# Side-chain changes in an antibody Fv against a helix-turn-helix domain protein

The surface covered by the modelled antibody comprised two helical stretches and neighbouring loops of a helix-turn-helix domain protein from Rhodobacterales. It mixed nonpolar side chains with polar and charged ones, many of them acidic.

Target sequence: MDDCSLLTPRQLAAETGWPEKRIRKLISTRSIRFLKNGANFLLPHNAIQEYIARNMVEPSQGNETGDE

Starting Fv: VH: QVQLVESGGVVVQPGGSLRLSCAASGFTVSDYNMHWVRQAPGKGLEWVSLIRFDDNKKHYSDSVKGRFTISRDNSKNSLYLQMNSLRTEDTALYYCAKEPLQLPVPMYFDAWGQGTLVTVSS VL: QSVLTQPPSASGTPGQRVTISCSGSSAEVSGLIVNWYQHLPGTAPKLLIYSNNKRASGVPDRFSGSKSGTSASLAISGLQSEDEADYYCAALYRLWIVVFGGGTKLTVL

Predicted starting complex, target first:
Amino acid sequence: MDDCSLLTPRQLAAETGWPEKRIRKLISTRSIRFLKNGANFLLPHNAIQEYIARNMVEPSQGNETGDE
Amino acid sequence: QVQLVESGGVVVQPGGSLRLSCAASGFTVSDYNMHWVRQAPGKGLEWVSLIRFDDNKKHYSDSVKGRFTISRDNSKNSLYLQMNSLRTEDTALYYCAKEPLQLPVPMYFDAWGQGTLVTVSS
Amino acid sequence: QSVLTQPPSASGTPGQRVTISCSGSSAEVSGLIVNWYQHLPGTAPKLLIYSNNKRASGVPDRFSGSKSGTSASLAISGLQSEDEADYYCAALYRLWIVVFGGGTKLTVL
């Protein structure tokens, strides 16, 4: 039985192409969802998607005047 | 201005092969994650395959793995789906779909084609 | 069997608010990022809502999305006859596998 699709930072880096150091930095700053289990960190399969969605800066809607 | 036009859907016998094409305009197909999604008659949407931008890594649903191959040709700005060992359950309207972002994971599809119908029957 | 469960149908009258649910059935779907697509038969599917609650370009304000845990909702306020369509939620199931809900046929009475 799978661990609810939980991956180590190394596994997630290998699958996505994001550097392992970047993923571990996100863990250290609590910027990404993870599980700490003893000495191990595990991330849900969609953790990078969550991070991207949360940190997306949306374009202006076109009806604001910026800084007047 | 973004447009996707699928073609190549025909009636084919079980065990046969068919290649679908998706002509893209308004963007460069190699710059984005590209997908195939299908809808069997009376059923919902089913994701089929993905080709990643940049490194061309490919992923498939379990229902088609080993039988279908996604590819693209940058000189024709086109996406392809090579379908081999076709089964009656592969009968569907096949769509190509585009993601808006150059990201290492799938997010969402912001543009779709109209679809091309594949019918697998004897 | 779909990881994402939607009611097969929904209905309302013009001007009403209707909601369409999309729920996960396992811990593997916890924390899902859910997108919503509108599909009028004979046309291309259209992105309505991405990243749980963000409207795609050109989508009217009367469409909204929300999410709580493994459950998401699409709400349509001020229902109009052109809203009659099939609606699909979608999410990343495994790292590379996109899944759709079974779809909800919305009828405007």

All structures and binding effects described here were predicted by computation, and none was measured. Numbering runs sequentially along each chain and follows no antibody scheme. Antibody residues are labelled heavy or light, and unlabelled residues belong to the target. Each candidate was made from, and compared with, the baseline, meaning the best design up to that point.

## 1. Light Glu28→Tyr

Tyrosine replaced light Glu28 in CDR-L1, whose contacts were unknown because the starting Fv could not be placed reliably on the target. By the model's reckoning, the variant was a stronger binder, and it became the baseline. The tyrosine only grazed Asp3. Removing a negative charge near this acidic segment may have mattered more than the contact itself.

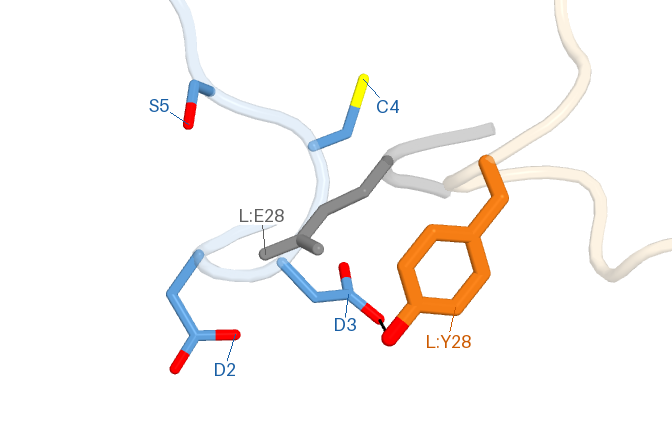
Light Glu28→Tyr, with the old side chain in gray, the new one in orange, and target Asp2, Asp3, Cys4 and Ser5 in blue. These views use one predicted model apiece and draw its polar contacts as dashes; the text follows the consensus of the predictions, so the two can differ.

## 2. Light Ile33→Val

Light Ile33 in CDR-L1, which rested against helical Gln49, Glu50 and Ala53, was shortened to valine. Predicted affinity was higher, and the change was kept. Valine retained the same partners, while heavy Arg52 lost contact with Thr16 and heavy Lys57 lost a hydrogen bond to the Ala14 backbone. These contacts did not explain the gain.

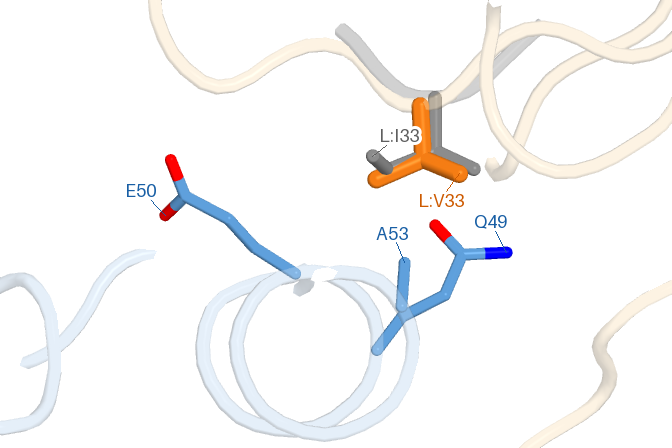
Light Ile33→Val with target Gln49, Glu50 and Ala53.

## 3. Light Leu32→Gly

Light Leu32 in CDR-L1, in marginal contact with Asn46, became glycine. Given this change, the model expected improved binding, and it was carried forward. The glycine contact remained marginal, but the backbone of light Ala27 now hydrogen-bonded to Asn46, and that of light Gly31 switched from Asn46 to Arg33. Light Lys54 exchanged packing against Glu58 for a salt bridge. Glycine's flexibility plausibly let the loop settle more favourably.

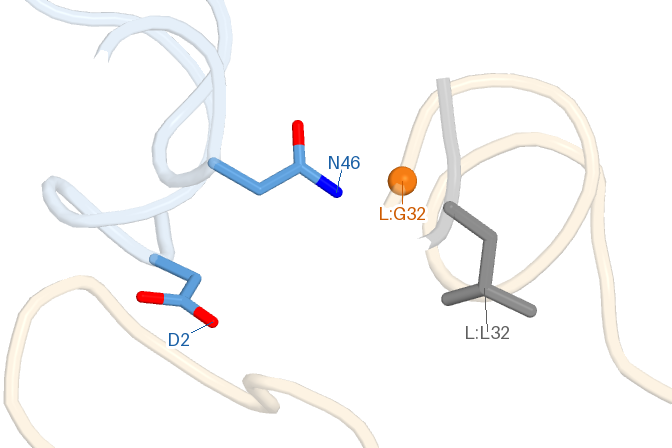
Light Leu32→Gly with target Asp2 and Asn46.

## 4. Light Leu95→Val

Valine replaced light Leu95 in CDR-L3, which lay against Leu12, Glu15 and Thr16. The model judged the variant about as good a binder as the baseline, which was retained. Valine met Leu7, Glu15 and His45, and light Trp96 gained a hydrogen bond to the Glu15 backbone. The new contacts apparently balanced those given up.

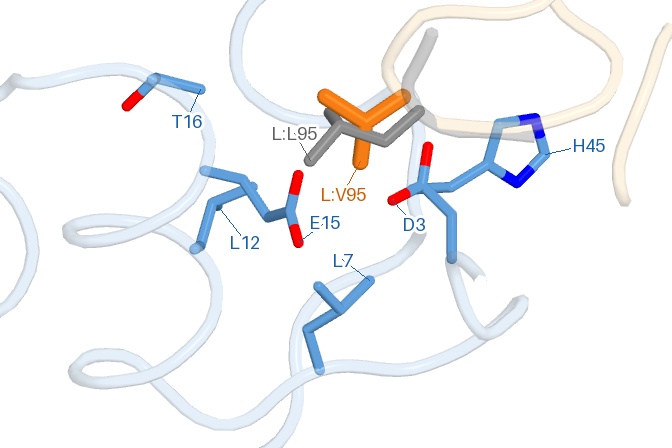
Light Leu95→Val with target Leu7, Leu12, Glu15, Thr16 and His45.

## 5. Light Trp96→Ser

Light Trp96 in CDR-L3, hydrogen-bonded to Glu15, was changed to serine. Computed affinity was far lower, and the candidate was discarded. Serine found no lasting partner, although heavy Val105 gained contact with Thr16. The short side chain presumably could not replace the indole as a donor to Glu15.

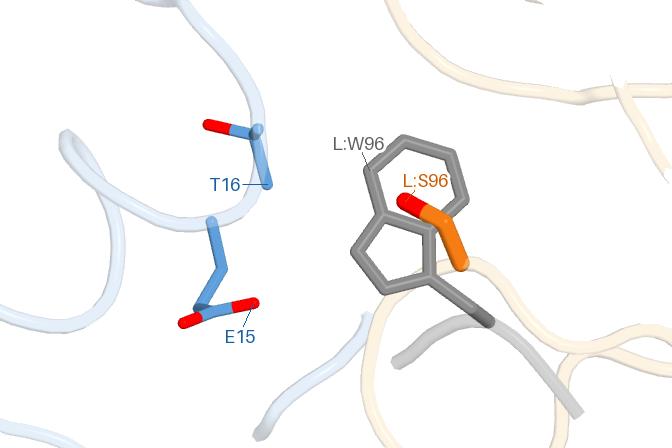
Light Trp96→Ser with target Glu15 and Thr16.

## 6. Light Val29→Ile + light Tyr93→Ile

Isoleucine replaced both light Val29 in CDR-L1, which had no persistent target contact, and light Tyr93 in CDR-L3, whose backbone hydrogen-bonded to His45. With the pair, the model expected improved binding, and both entered the baseline. Light Ile29 likewise lacked a stable contact, and light Ile93 merely brushed His45. The contacts offered no explanation, and neither change could be credited alone.

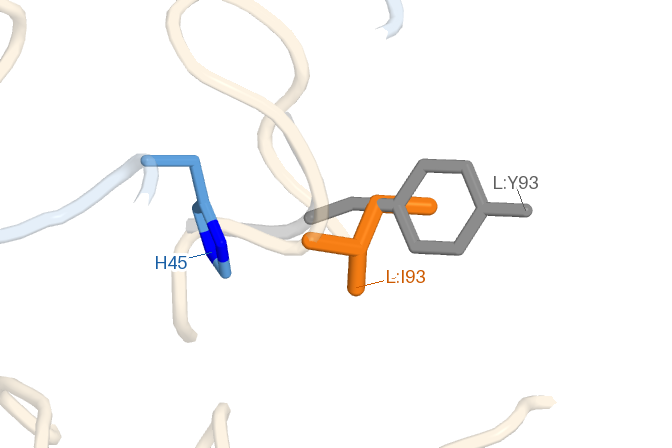
Light Tyr93→Ile with target His45.

## 7. Light Trp96→Ser

Serine again replaced light Trp96, which now lay against Glu15 and Thr16 besides hydrogen-bonding to Glu15. By the model's reckoning, this variant bound about as well as the baseline, and tryptophan stayed. Serine again made no stable contact. Light Lys54 lost its hydrogen bond to the Ala53 backbone and light Leu95 left Thr16, but heavy Lys57 formed a salt bridge with Glu15. That substitute partner, not gained in candidate 5, may explain why the same change was tolerated in this background.

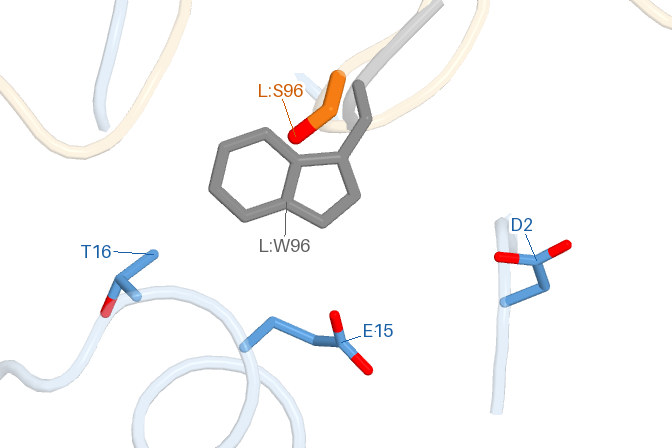
Light Trp96→Ser with target Asp2, Glu15 and Thr16.

## 8. Heavy Pro104→Gly

Heavy Pro104 in CDR-H3, nestled against Thr16, Trp18 and Ile52, became glycine. Predicted affinity was lower, so proline was kept. Glycine only skimmed Thr16 and Trp18. Heavy Val105 reached Thr16, but light Lys54 lost its salt bridge with Glu58 and light Arg94 left Asp3. The proline ring probably both filled this largely nonpolar patch and stiffened the loop.

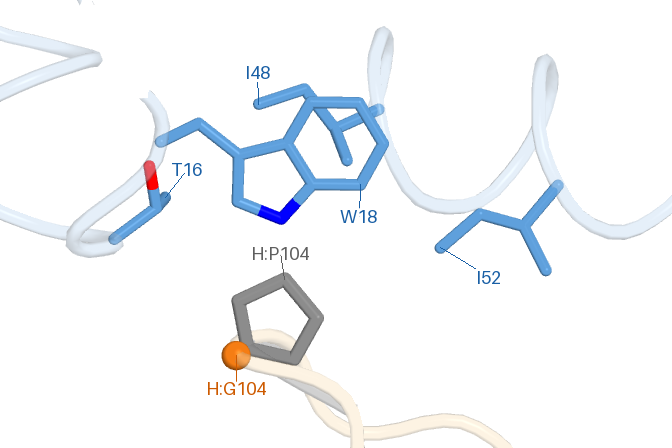
Heavy Pro104→Gly with target Thr16, Trp18, Ile48 and Ile52.

## 9. Heavy Met107→Leu

Leucine replaced heavy Met107 in CDR-H3, which lay along Gln49, Ile52 and Ala53. Given this change, the model expected greatly diminished binding, and the baseline stood. Leucine scarcely reached Gln49 and Ile52. Light Val33 also lost contact with Ala53, light Lys54 its salt bridge, and light Trp96 its hydrogen bond. Long, flexible methionine seemed to fit the helix in a way that branched leucine could not.

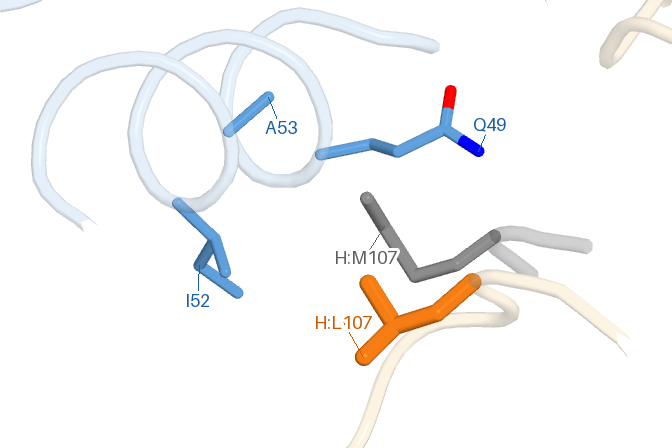
Heavy Met107→Leu with target Gln49, Ile52 and Ala53.

## 10. Light Leu95→Tyr

Light Leu95, still against Leu12, Glu15 and Thr16, was enlarged to tyrosine. The model judged the variant a much weaker binder, and it was set aside. Tyrosine contacted Glu15 and Thr16 and hydrogen-bonded to the Glu15 side chain and backbone, but no longer met Leu12. Light Trp96 lost its bond to Glu15, while light Ala27 reached Cys4. Since valine had been tolerated, the site probably suited a compact aliphatic group better than a bulky polar ring.

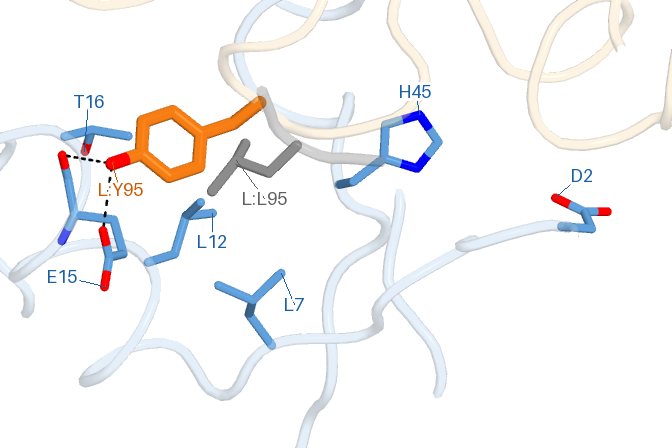
Light Leu95→Tyr with target Leu7, Leu12, Glu15, Thr16 and His45.

## 11. Light Ser51→Phe

Light Ser51 in CDR-L2, just touching Ala53, became phenylalanine. Computed affinity was about the same, and the change was not adopted. The ring covered Ala53 and Met56, and heavy Val105 reached Thr16. However, light Val33 left Ala53, and light Lys54 lost both its hydrogen bond and its salt bridge. Gains and losses appeared to cancel.

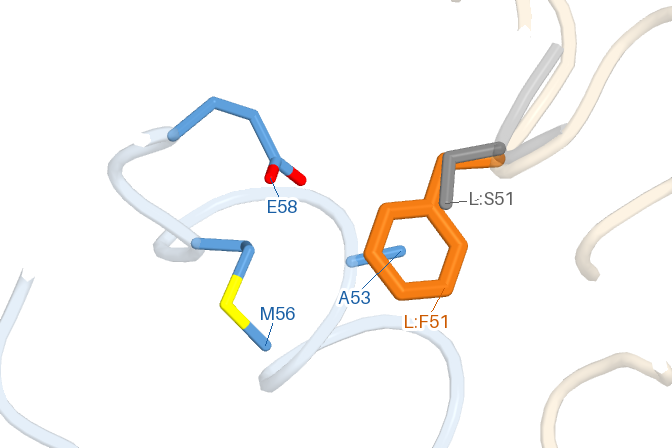
Light Ser51→Phe with target Ala53, Met56 and Glu58.

## 12. Light Lys54→Phe

Phenylalanine replaced light Lys54 in CDR-L2, which hydrogen-bonded to the Ala53 backbone and lay against Glu58 in a salt bridge. With this change, the model expected diminished binding, and lysine remained. The ring rested on Glu58 and Glu64, where a side chain unable to pair charges or donate hydrogen bonds was probably a poorer match.

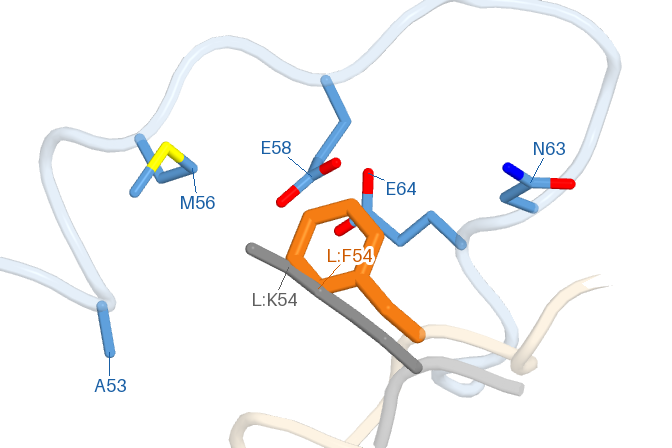
Light Lys54→Phe with target Ala53, Met56, Glu58 and Glu64.

## 13. Light Gly31→Arg

Light Gly31 in CDR-L1, whose backbone hydrogen-bonded to Arg33, became arginine. By the model's reckoning, the variant was a weaker binder, and it was dropped. Side-chain packing against Arg33 replaced the hydrogen bond, likely bringing positive charges unfavourably close.

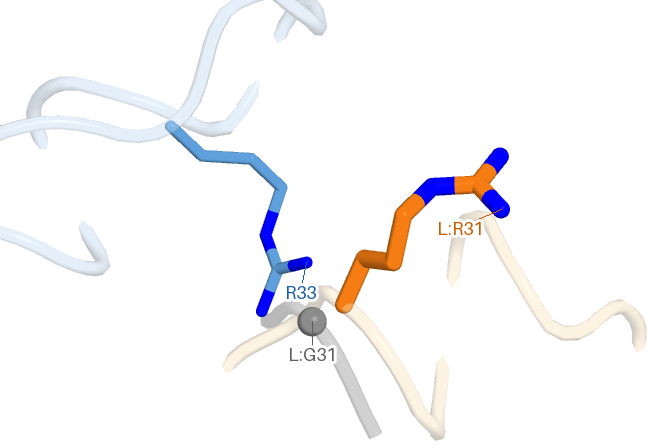
Light Gly31→Arg with target Arg33.

## 14. Heavy Glu99→Asp + heavy Met107→Leu

In CDR-H3, aspartate replaced heavy Glu99, which had no consistent target partner, and leucine replaced heavy Met107, which contacted Gln49, Ile52 and Ala53. Predicted affinity was far lower, and neither change was kept. Aspartate made no lasting contact, while leucine met Gln49 and Ile52 but missed Ala53. Light Lys54 lost its salt bridge and light Arg94 left Asp3. Candidate 9 suggested that leucine alone could account for the decline, leaving the effect of aspartate unresolved.

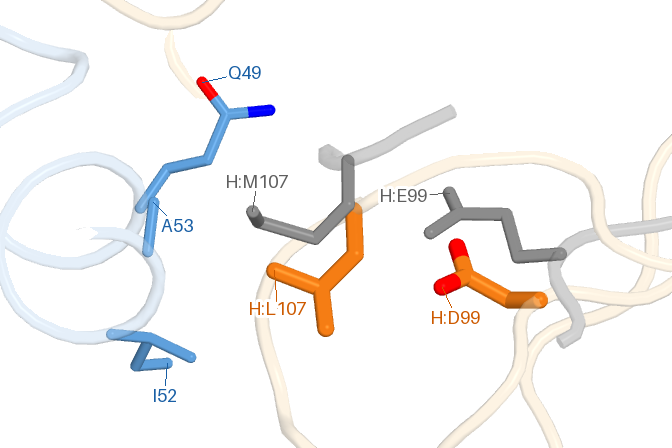
Heavy Glu99→Asp + heavy Met107→Leu with target Gln49, Ile52 and Ala53.

## 15. Light Arg94→Tyr

Light Arg94 in CDR-L3, which leaned on Asp3, was changed to tyrosine. Given this change, the model expected sharply diminished binding, and the baseline held. Tyrosine lay against Ser5 and His45 instead. The backbones of light Ile93 and light Leu95 took over hydrogen bonding to His45 from light Leu92, while light Tyr28 left His45 and light Leu95 left Leu12. Losing a positive charge near Asp3, together with this rearrangement, may have outweighed the new bonds.

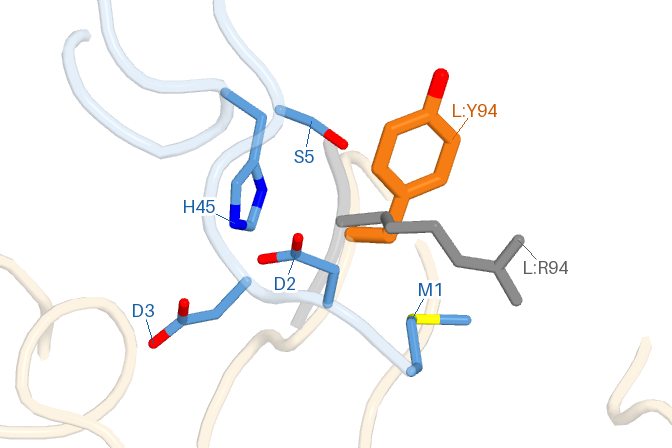
Light Arg94→Tyr with target Asp2, Asp3, Ser5 and His45.

## The final design and the target's preferences

The best design was candidate 6, carrying light Glu28→Tyr + light Val29→Ile + light Leu32→Gly + light Ile33→Val + light Tyr93→Ile. It was predicted to bind far better than the starting Fv, although confidence in its interface was only moderate.

Final Fv: VH: QVQLVESGGVVVQPGGSLRLSCAASGFTVSDYNMHWVRQAPGKGLEWVSLIRFDDNKKHYSDSVKGRFTISRDNSKNSLYLQMNSLRTEDTALYYCAKEPLQLPVPMYFDAWGQGTLVTVSS VL: QSVLTQPPSASGTPGQRVTISCSGSSAYISGGVVNWYQHLPGTAPKLLIYSNNKRASGVPDRFSGSKSGTSASLAISGLQSEDEADYYCAALIRLWIVVFGGGTKLTVL

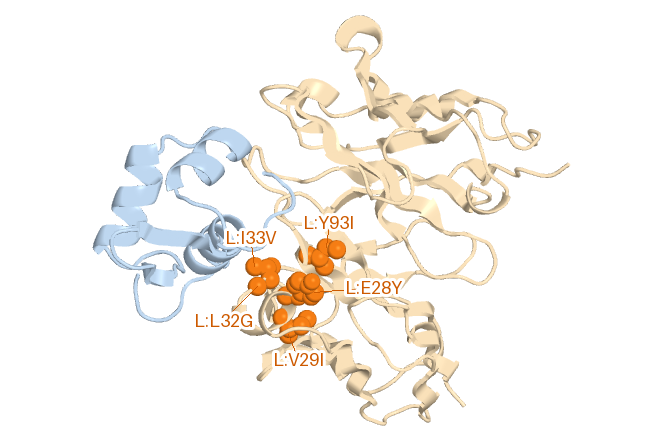
The whole final complex, with the target in pale blue, the antibody in pale orange and the side chains differing from the start as orange spheres.

The predictions favoured a nonpolar CDR-H3 around Ile52, with proline at heavy 104 and, especially, methionine at heavy 107, alongside a compact valine at light 33. Near Glu15 and Thr16, they favoured leucine or valine at light 95 and a polar partner for Glu15, supplied by light Trp96, whose importance depended on the background. Heavy Arg52 and light Tyr50 also formed hydrogen bonds to the target but were never varied.

At the acidic margins, the predictions favoured light Arg94 near Asp3, light Lys54 near Glu58, and tyrosine over glutamate at light 28. Glycine suited light 31 and 32, in a loop whose backbone engaged Arg33 and Asn46. They argued against leucine at heavy 107, glycine at heavy 104, arginine facing Arg33, and the aromatic replacements at light 54, 94 and 95, even where these brought new contacts.